The starting design was an antibody Fv directed at a Sel1 repeat family protein from Pseudomonadota, and it sat against a helical patch near the target's N-terminus. The binding effects described here are predictions from computer-built interfaces, so neither the structures nor the outcomes were measured.

Target sequence: MSLVSDTESENNEIKKAIDIVSQAFSDKDYGTALTLLKPLADLGIGEALGMLGLAYKTGSGVEPDGIKAVELLQKAVELGDVLAARNLALLYQFGMSNVEQNSEASKKYHQIAQKMGAKYGEFD

Starting Fv: VH: QVQLVESGGGVVQPGRSLRLSCAASGFYFQLYNMHWIRQSPGKGLEWVAIISFVGDSTYYADSVKGRFTISRDNSKNTLYLQMNSLRAEDTAVYYCAKELGIFSVEYYAMDVWGQGTTVTVSS VL: DIQMTQSPSTLSTSVGDRVTITCRASQSISNALAWYQQKPGKAPKLLIYKASSLQSGVPSRFSGSGSGTEFTLTISSLQPDDFATYYCQQGLLPPTFGQGTKLEIK

Predicted complex (target, then binder):
Amino acid sequence: MSLVSDTESENNEIKKAIDIVSQAFSDKDYGTALTLLKPLADLGIGEALGMLGLAYKTGSGVEPDGIKAVELLQKAVELGDVLAARNLALLYQFGMSNVEQNSEASKKYHQIAQKMGAKYGEFD
Amino acid sequence: QVQLVESGGGVVQPGRSLRLSCAASGFYFQLYNMHWIRQSPGKGLEWVAIISFVGDSTYYADSVKGRFTISRDNSKNTLYLQMNSLRAEDTAVYYCAKELGIFSVEYYAMDVWGQGTTVTVSS
Amino acid sequence: DIQMTQSPSTLSTSVGDRVTITCRASQSISNALAWYQQKPGKAPKLLIYKASSLQSGVPSRFSGSGSGTEFTLTISSLQPDDFATYYCQQGLLPPTFGQGTKLEIK
Repeated sequence: MSLVSDTESENNEIKKAIDIVSQAFSDKDYGTALTLLKPLADLGIGEALGMLGLAYKTGSGVEPDGIKAVELLQKAVELGDVLAARNLALLYQFGMSNVEQNSEASKKYHQIAQKMGAKYGEFD
Repeated sequence: QVQLVESGGGVVQPGRSLRLSCAASGFYFQLYNMHWIRQSPGKGLEWVAIISFVGDSTYYADSVKGRFTISRDNSKNTLYLQMNSLRAEDTAVYYCAKELGIFSVEYYAMDVWGQGTTVTVSS
Repeated sequence: DIQMTQSPSTLSTSVGDRVTITCRASQSISNALAWYQQKPGKAPKLLIYKASSLQSGVPSRFSGSGSGTEFTLTISSLQPDDFATYYCQQGLLPPTFGQGTKLEIK
């Protein structure tokens, strides 16, 4: 079977932590989800920043905040989070109370998400 | 590699204070509850305190409650033990230890321990 | 607090022997039991958690069994590196340790 290095063990640990947070969001236990998410976001984990940005976009456990959502989602995109790029495209497609609708930005992030998906073996 | 290094031990008179530090490396410190355990010839291994991975929840052995304070600084990967009103029976080697699993656990086991730092309380 | 009692306190033994150390809890702890090995001047090292789960990197000659109040650490064929002091620890809050069992060369 595959060999497990120390670096791979550390990545598996982060993946396990992200799975636990994702389950808490799925269960709508936003208090738990945000508590567990904070140390991962502080570590600069791209998926964690994307999940936090989405929470501000949708008002999940926090008051909705479009500016904060954009800031967090942009950082997550820089760190390779495809879902963050898709959420930015949606955010700009419709706008939020403190972020104006912007079709050009929406199209840009949609294209970024497609390129990131193809890079990691996603097609269609 | 996972490593914990304690410091701050020494010889002090009863009633005085010491602050121990534990420097952590090689793992994601802010995902784990952390413990202090002490060891002495008279009492063997004795668990002292736990702090949650966020740092917002703590629990103490009855023998140190009200005198010792556990804390952590996740930005510095450092665990602390403030020991006030020291007594002769606090004389021990103090270990910091990492809890086995991330986040919350149903039971407590410590998979990595530091080398220990010695605290001697005598007149 | 849950008291942990180990037996024996000292065991004289030889390389190749099968070694059994027992640990008794003053009340049921289900399977919340860990075993540690400690050599002079060193910190304890985790061997077994959840009564029978072997920690990564620990040789398979070590095994643990038991639940409730009675627990056993077994070394199937003692090696020179295994002469040390062994501690059990119950994992409920507050955690408590047995007094230790010292394995000595016969």

H: and L: denote the antibody's heavy and light chains, each numbered sequentially, and residues without a prefix belong to the target. The heavy chain supplied the contacts. In CDR-H1, H:Tyr28 lay against Glu10, Ile14 and Leu43, H:Gln30 against Pro39 and Leu43, and H:Leu31 against Pro39 and Leu40, while H:Tyr32 hydrogen-bonded to Glu13. H:Phe53 in CDR-H2 covered Leu36 and Pro39. From CDR-H3, H:Ile102 met Glu13, Lys16 and Ala17, and H:Phe103 rested on Ala17, Ile20 and Leu36.

## Variant 1: H:Val54Asp

H:Val54Asp likely made the Fv a tighter binder than the starting design. This CDR-H2 position only grazed Thr35, whether as valine or aspartate, and a carboxylate generally suits such a peripheral spot if it can stay in water. Elsewhere, the backbone of H:Tyr28 gained a hydrogen bond to Glu13. The local contacts did not explain the gain, so the effect may have been indirect. This variant became the running best.

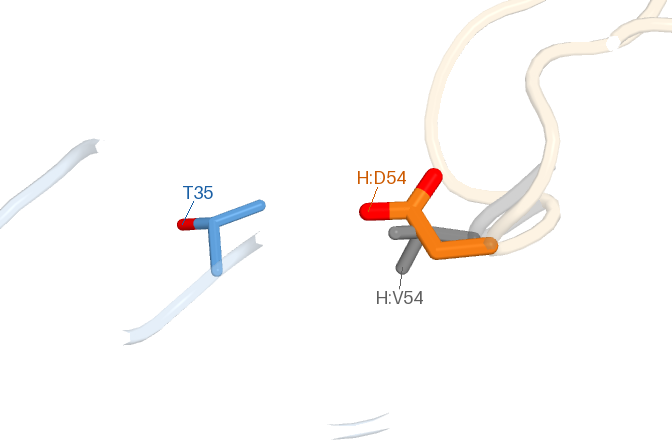
H:Val54Asp beside target Thr35, with the old side chain in gray, the new one in orange and target residues in blue. Each close-up shows one of several predicted models, with close polar atoms joined by dashes; the text counts only contacts that most of the models share.

## Variant 2: H:Tyr28Val

With H:Tyr28Val in place, predicted binding rose. The tyrosine had lain across Glu10, Glu13, Ile14 and Leu43. Valine no longer reached Leu43 but kept the other contacts, including the backbone hydrogen bond to Glu13. Meanwhile, the H:Phe27 backbone gained a hydrogen bond to Glu10, and H:Leu31 came against Glu13. A compact side chain may have let the loop settle more closely along the helix. The substitution was carried forward.

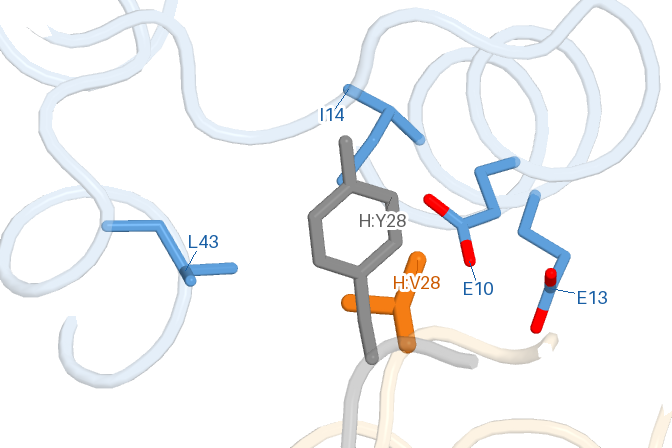
H:Tyr28Val with target Glu10, Glu13, Ile14 and Leu43.

## Variant 3: H:Gln30Tyr

After H:Gln30Tyr, the predicted affinity for the target was much lower. Glutamine had rested on Pro39 and Leu43, but the tyrosine variant could not be placed reliably on the target, leaving no new contacts to interpret. A rigid ring may have been hard to accommodate in the loop as it then stood. The running best was unchanged.

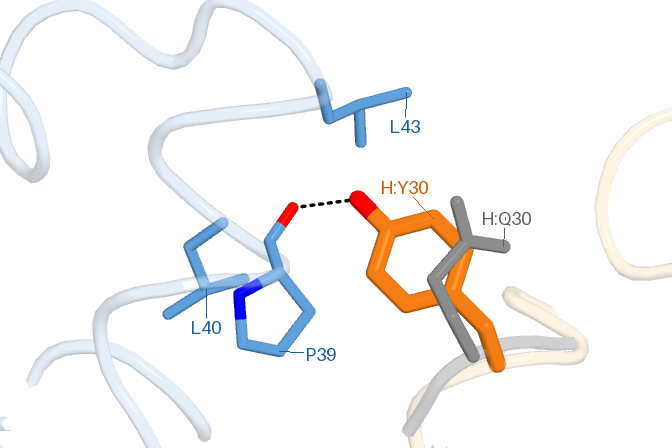
H:Gln30Tyr with target Pro39, Leu40 and Leu43.

## Variant 4: H:Tyr32Arg

When H:Tyr32Arg was made, binding was predicted to be comparable to the running best. Tyrosine had both leaned on Glu13 and hydrogen-bonded to it, whereas arginine formed a salt bridge. At the same time, H:Gln30 lost its packing on Pro39, and H:Ile102 lost its packing on Glu13. Those losses, along with the cost of stripping water from charged groups, may have offset the new pairing. The substitution was not kept.

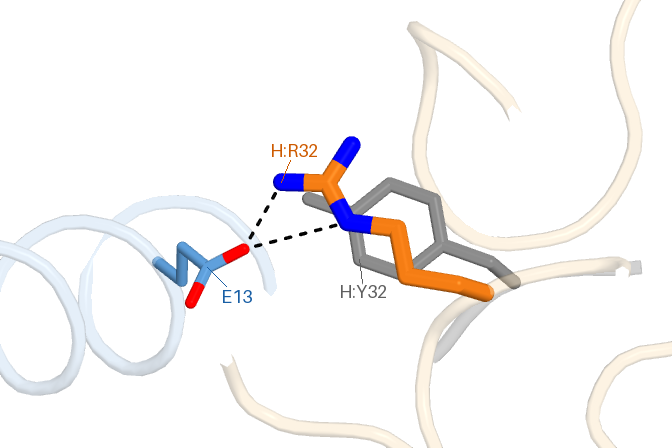
H:Tyr32Arg with target Glu13.

## Variant 5: H:Phe27Tyr

The computed binding call for H:Phe27Tyr was essentially no change. H:Phe27 had bonded to Glu10 through its backbone, while tyrosine only brushed Glu10 and Glu13. The added hydroxyl found no steady target partner, and the retained ring may have preserved enough of the loop's shape. The running best kept phenylalanine.

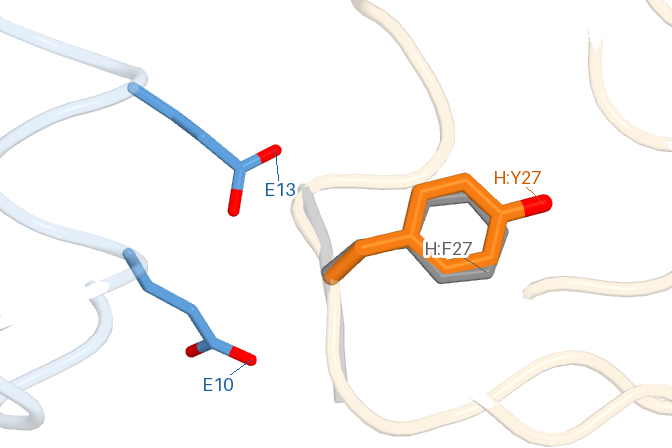
H:Phe27Tyr with target Glu10 and Glu13.

## Variant 6: H:Gly26Tyr

H:Gly26Tyr likely left the Fv neither tighter nor looser than the running best. Glycine had made only glancing contact with Glu10 and Glu13, and tyrosine did no more with Asp6 and Glu10. This edge of the interface apparently had room for a ring but little surface to bury it against. Glycine stayed.

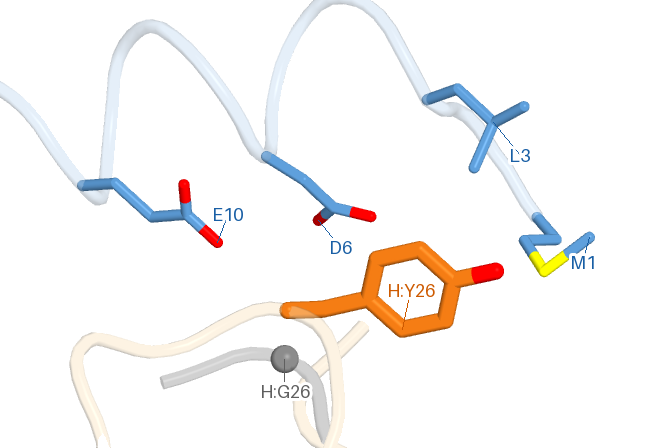
H:Gly26Tyr with target Met1, Leu3, Asp6 and Glu10.

## Variant 7: H:Phe27Leu, H:Leu31Tyr and H:Tyr32Phe

With H:Phe27Leu, H:Leu31Tyr and H:Tyr32Phe in place, predicted binding fell sharply. Beforehand, the H:Phe27 backbone had bonded to Glu10, H:Leu31 had nestled among Glu13, Ala17 and Leu40, and H:Tyr32 had hydrogen-bonded to Glu13. The variant gave no dependable binding geometry. Removing the hydroxyl at H:32 or crowding H:31 could each have contributed, but the substitutions could not be judged separately. All were discarded.

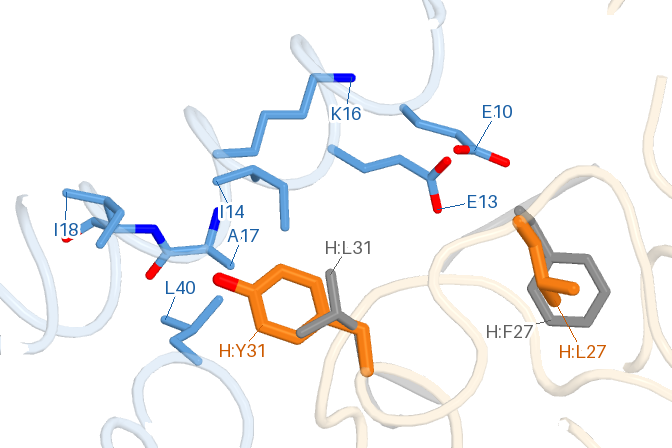
H:Leu31Tyr and H:Phe27Leu laid onto the earlier design's pose, near target Glu10, Glu13, Ile14, Ala17 and Leu40.

## Variant 8: H:Gln30Tyr, H:Tyr32Arg and H:Glu99Asp

After H:Gln30Tyr, H:Tyr32Arg and H:Glu99Asp together, the predicted affinity was higher. H:Tyr30 kept glutamine's contacts with Pro39 and Leu43 and also reached Asp42, packing against it and forming a hydrogen bond. Tyrosine suits such a site because its ring can cover nonpolar surface while its hydroxyl meets an acid. H:Arg32 replaced the hydrogen bond to Glu13 with a salt bridge. H:99, in CDR-H3, had no lasting target contact as either glutamate or aspartate.

On their own, H:Gln30Tyr had been strongly unfavorable and H:Tyr32Arg neutral, so the substitutions appeared to depend on one another. H:Glu99Asp might have helped from within the antibody, but it was never tested alone. The whole set entered the running best.

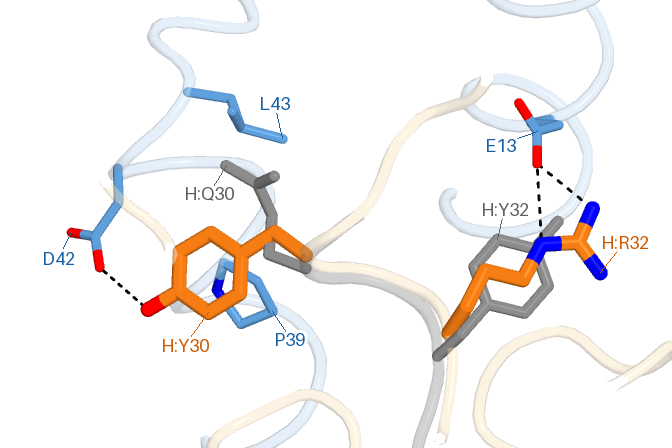
H:Gln30Tyr and H:Tyr32Arg with target Glu13, Pro39, Asp42 and Leu43.

## Variant 9: H:Gly26Ser, H:Val28Tyr and H:Leu31Phe

When H:Gly26Ser, H:Val28Tyr and H:Leu31Phe were made, binding was expected to be far poorer. Serine, like glycine, stayed at the fringe near Glu10. H:Tyr28 reached Leu43 again, and H:Phe31 extended leucine's footprint to Ile14, Pro39 and Leu43. However, H:Tyr30 lost both its hydrogen bond to Asp42 and its packing on Leu43. The added rings may have competed with it for the same area, which would explain why broader contact did not help. None of the changes was kept.

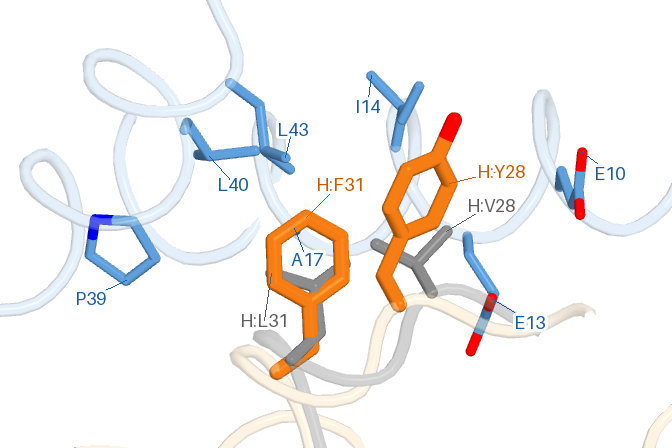
H:Leu31Phe and H:Val28Tyr with target Glu10, Glu13, Ile14, Ala17, Pro39, Leu40 and Leu43.

## Variant 10: H:Phe27Gly, H:Tyr30Arg and H:Phe53His

The computed call for H:Phe27Gly, H:Tyr30Arg and H:Phe53His was a large loss. The original residues had engaged Glu10, the surface from Pro39 to Leu43, and the nonpolar pair Leu36 and Pro39, respectively. No trustworthy pose emerged for the variant. Glycine can loosen a loop, and arginine and histidine are more polar covers for a hydrophobic patch, but the cause could not be pinned on any one change. The running best stood.

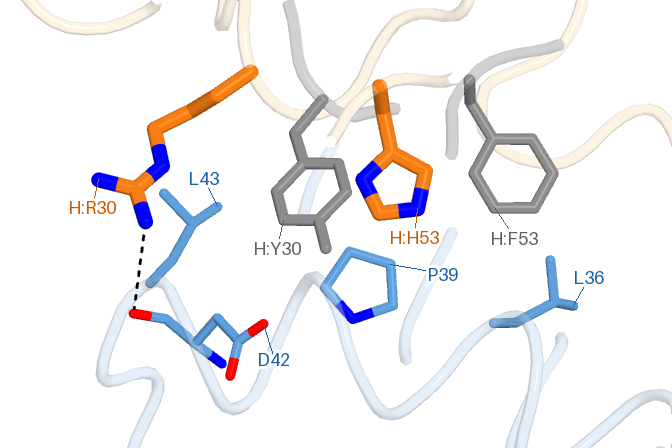
H:Tyr30Arg and H:Phe53His with target Leu36, Pro39, Asp42 and Leu43.

## Variant 11: H:Arg32Thr

H:Arg32Thr likely made the Fv a much looser binder than the running best. Arginine had formed the salt bridge with Glu13, and with threonine the complex had no well-defined arrangement. Since tyrosine and arginine had both served here, the position probably needed a long side chain able to donate a hydrogen bond, and threonine was too short. Arginine was retained.

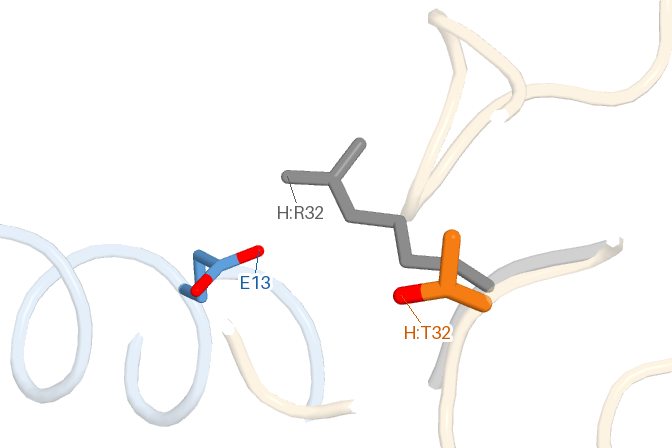
H:Arg32Thr laid onto the earlier design's pose, with target Glu13.

## Variant 12: H:Phe27Arg

With H:Phe27Arg in place, predicted binding fell steeply. Arginine kept the backbone hydrogen bond to Glu10, added a salt bridge to it and hydrogen-bonded to Asn11. But H:Val28 lost its backbone bond and packing with Glu13, and H:Tyr30 lost its bond to Asp42. Given that tyrosine had been tolerated here, an aromatic ring may have supported the loop conformation on which those neighbors relied. The variant was dropped.

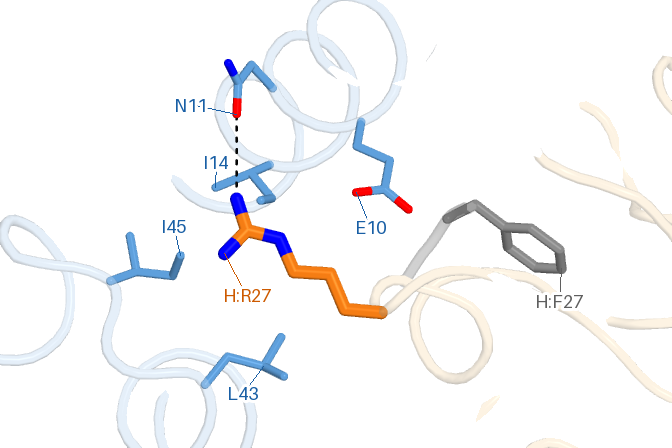
H:Phe27Arg, with the old binder laid onto the new pose, near target Glu10, Asn11, Ile14, Leu43 and Ile45.

## Variant 13: H:Tyr30Gly, H:Leu31Ile and H:Phe103Gly

After H:Tyr30Gly, H:Leu31Ile and H:Phe103Gly, the predicted affinity was lower. H:Gly30 gave up Asp42 and Leu43 and only skimmed Pro39. H:Ile31 kept Glu13 and Leu40 but traded Ala17 for Leu36. H:Phe103 had spanned Ala17, Ile20, Leu36 and Pro39, whereas glycine scarcely reached Leu36. H:Phe53 picked up Thr35, and H:Ile102 lost Glu13. Removing the rings plausibly left nonpolar surface uncovered, though each substitution's share was unknown. The set was not adopted.

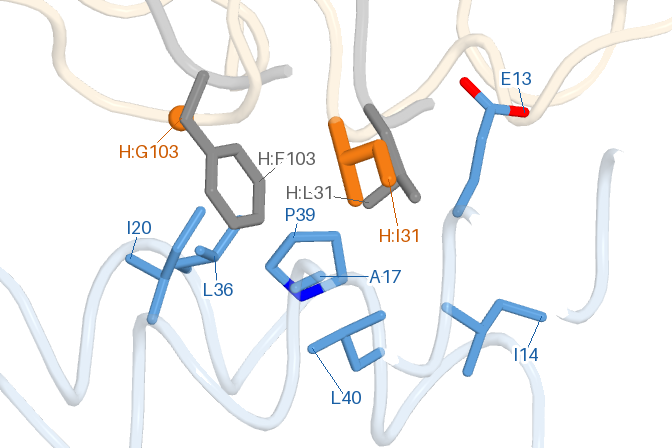
H:Leu31Ile and H:Phe103Gly with target Glu13, Ile14, Ala17, Ile20, Leu36, Pro39 and Leu40.

## Variant 14: H:Phe103Ile

When H:Phe103Ile was made, binding was predicted to be much poorer. Isoleucine met Thr35 and Leu36 but lost Ala17, Ile20 and Pro39, so it no longer bridged the helices. H:Leu31 gained Pro39, H:Phe53 gained Thr35 and H:Ile102 gained Leu36, while H:Val28 lost Ile14 and H:Leu31 lost Glu13 and Ala17. This suggested a drift away from the helix bearing Glu13, with hydrophobicity alone unable to replace the ring's reach. Phenylalanine stayed.

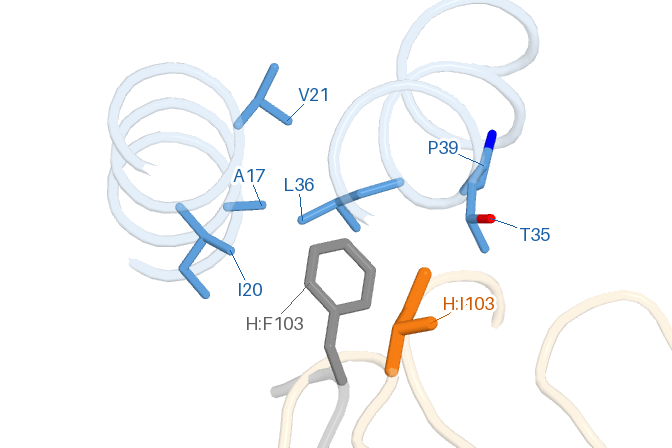
H:Phe103Ile with target Ala17, Ile20, Val21, Thr35, Leu36 and Pro39.

## The final design and what the target wants

The best design overall was variant 8, carrying H:Tyr28Val, H:Gln30Tyr, H:Tyr32Arg, H:Val54Asp and H:Glu99Asp. It was predicted to bind far better than the starting Fv, with a confidently modelled interface.

Final Fv: VH: QVQLVESGGGVVQPGRSLRLSCAASGFVFYLRNMHWIRQSPGKGLEWVAIISFDGDSTYYADSVKGRFTISRDNSKNTLYLQMNSLRAEDTAVYYCAKDLGIFSVEYYAMDVWGQGTTVTVSS VL: DIQMTQSPSTLSTSVGDRVTITCRASQSISNALAWYQQKPGKAPKLLIYKASSLQSGVPSRFSGSGSGTEFTLTISSLQPDDFATYYCQQGLLPPTFGQGTKLEIK

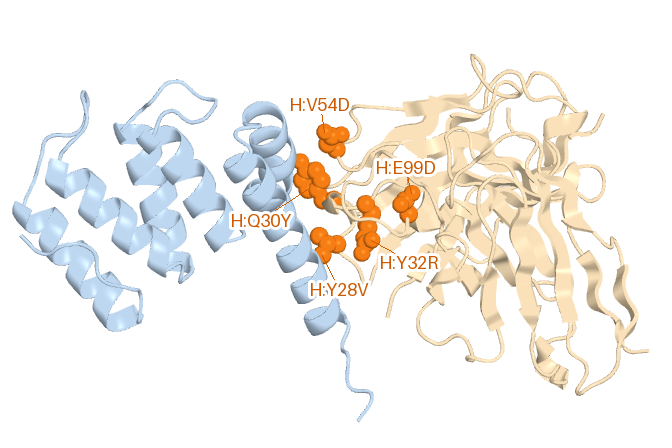
The whole final complex, with the target in pale blue, the binder in pale orange and side chains that differ from the start as orange spheres.

The predictions favored nonpolar cover over the target's Ala17, Ile20, Leu36, Pro39 and Leu40. H:Phe103 supplied a broad ring across the helices, flanked by H:Leu31, H:Phe53 and H:Ile102. Around that core, they favored polar partners for the acids: a long donor at H:32 for Glu13, backbone hydrogen bonds from H:27 and H:28 to Glu10 and Glu13, and tyrosine at H:30 for Asp42, the last only in company with H:Arg32 and H:Asp99. They also preferred a compact valine at H:28, an aromatic residue at H:27 and aspartate at the peripheral H:54.

The predictions argued against shortening H:32, giving up the ring at H:103 and, less conclusively, adding bulk at H:31. They also disfavored an extra salt bridge from H:27, which came at the expense of the loop's existing contacts.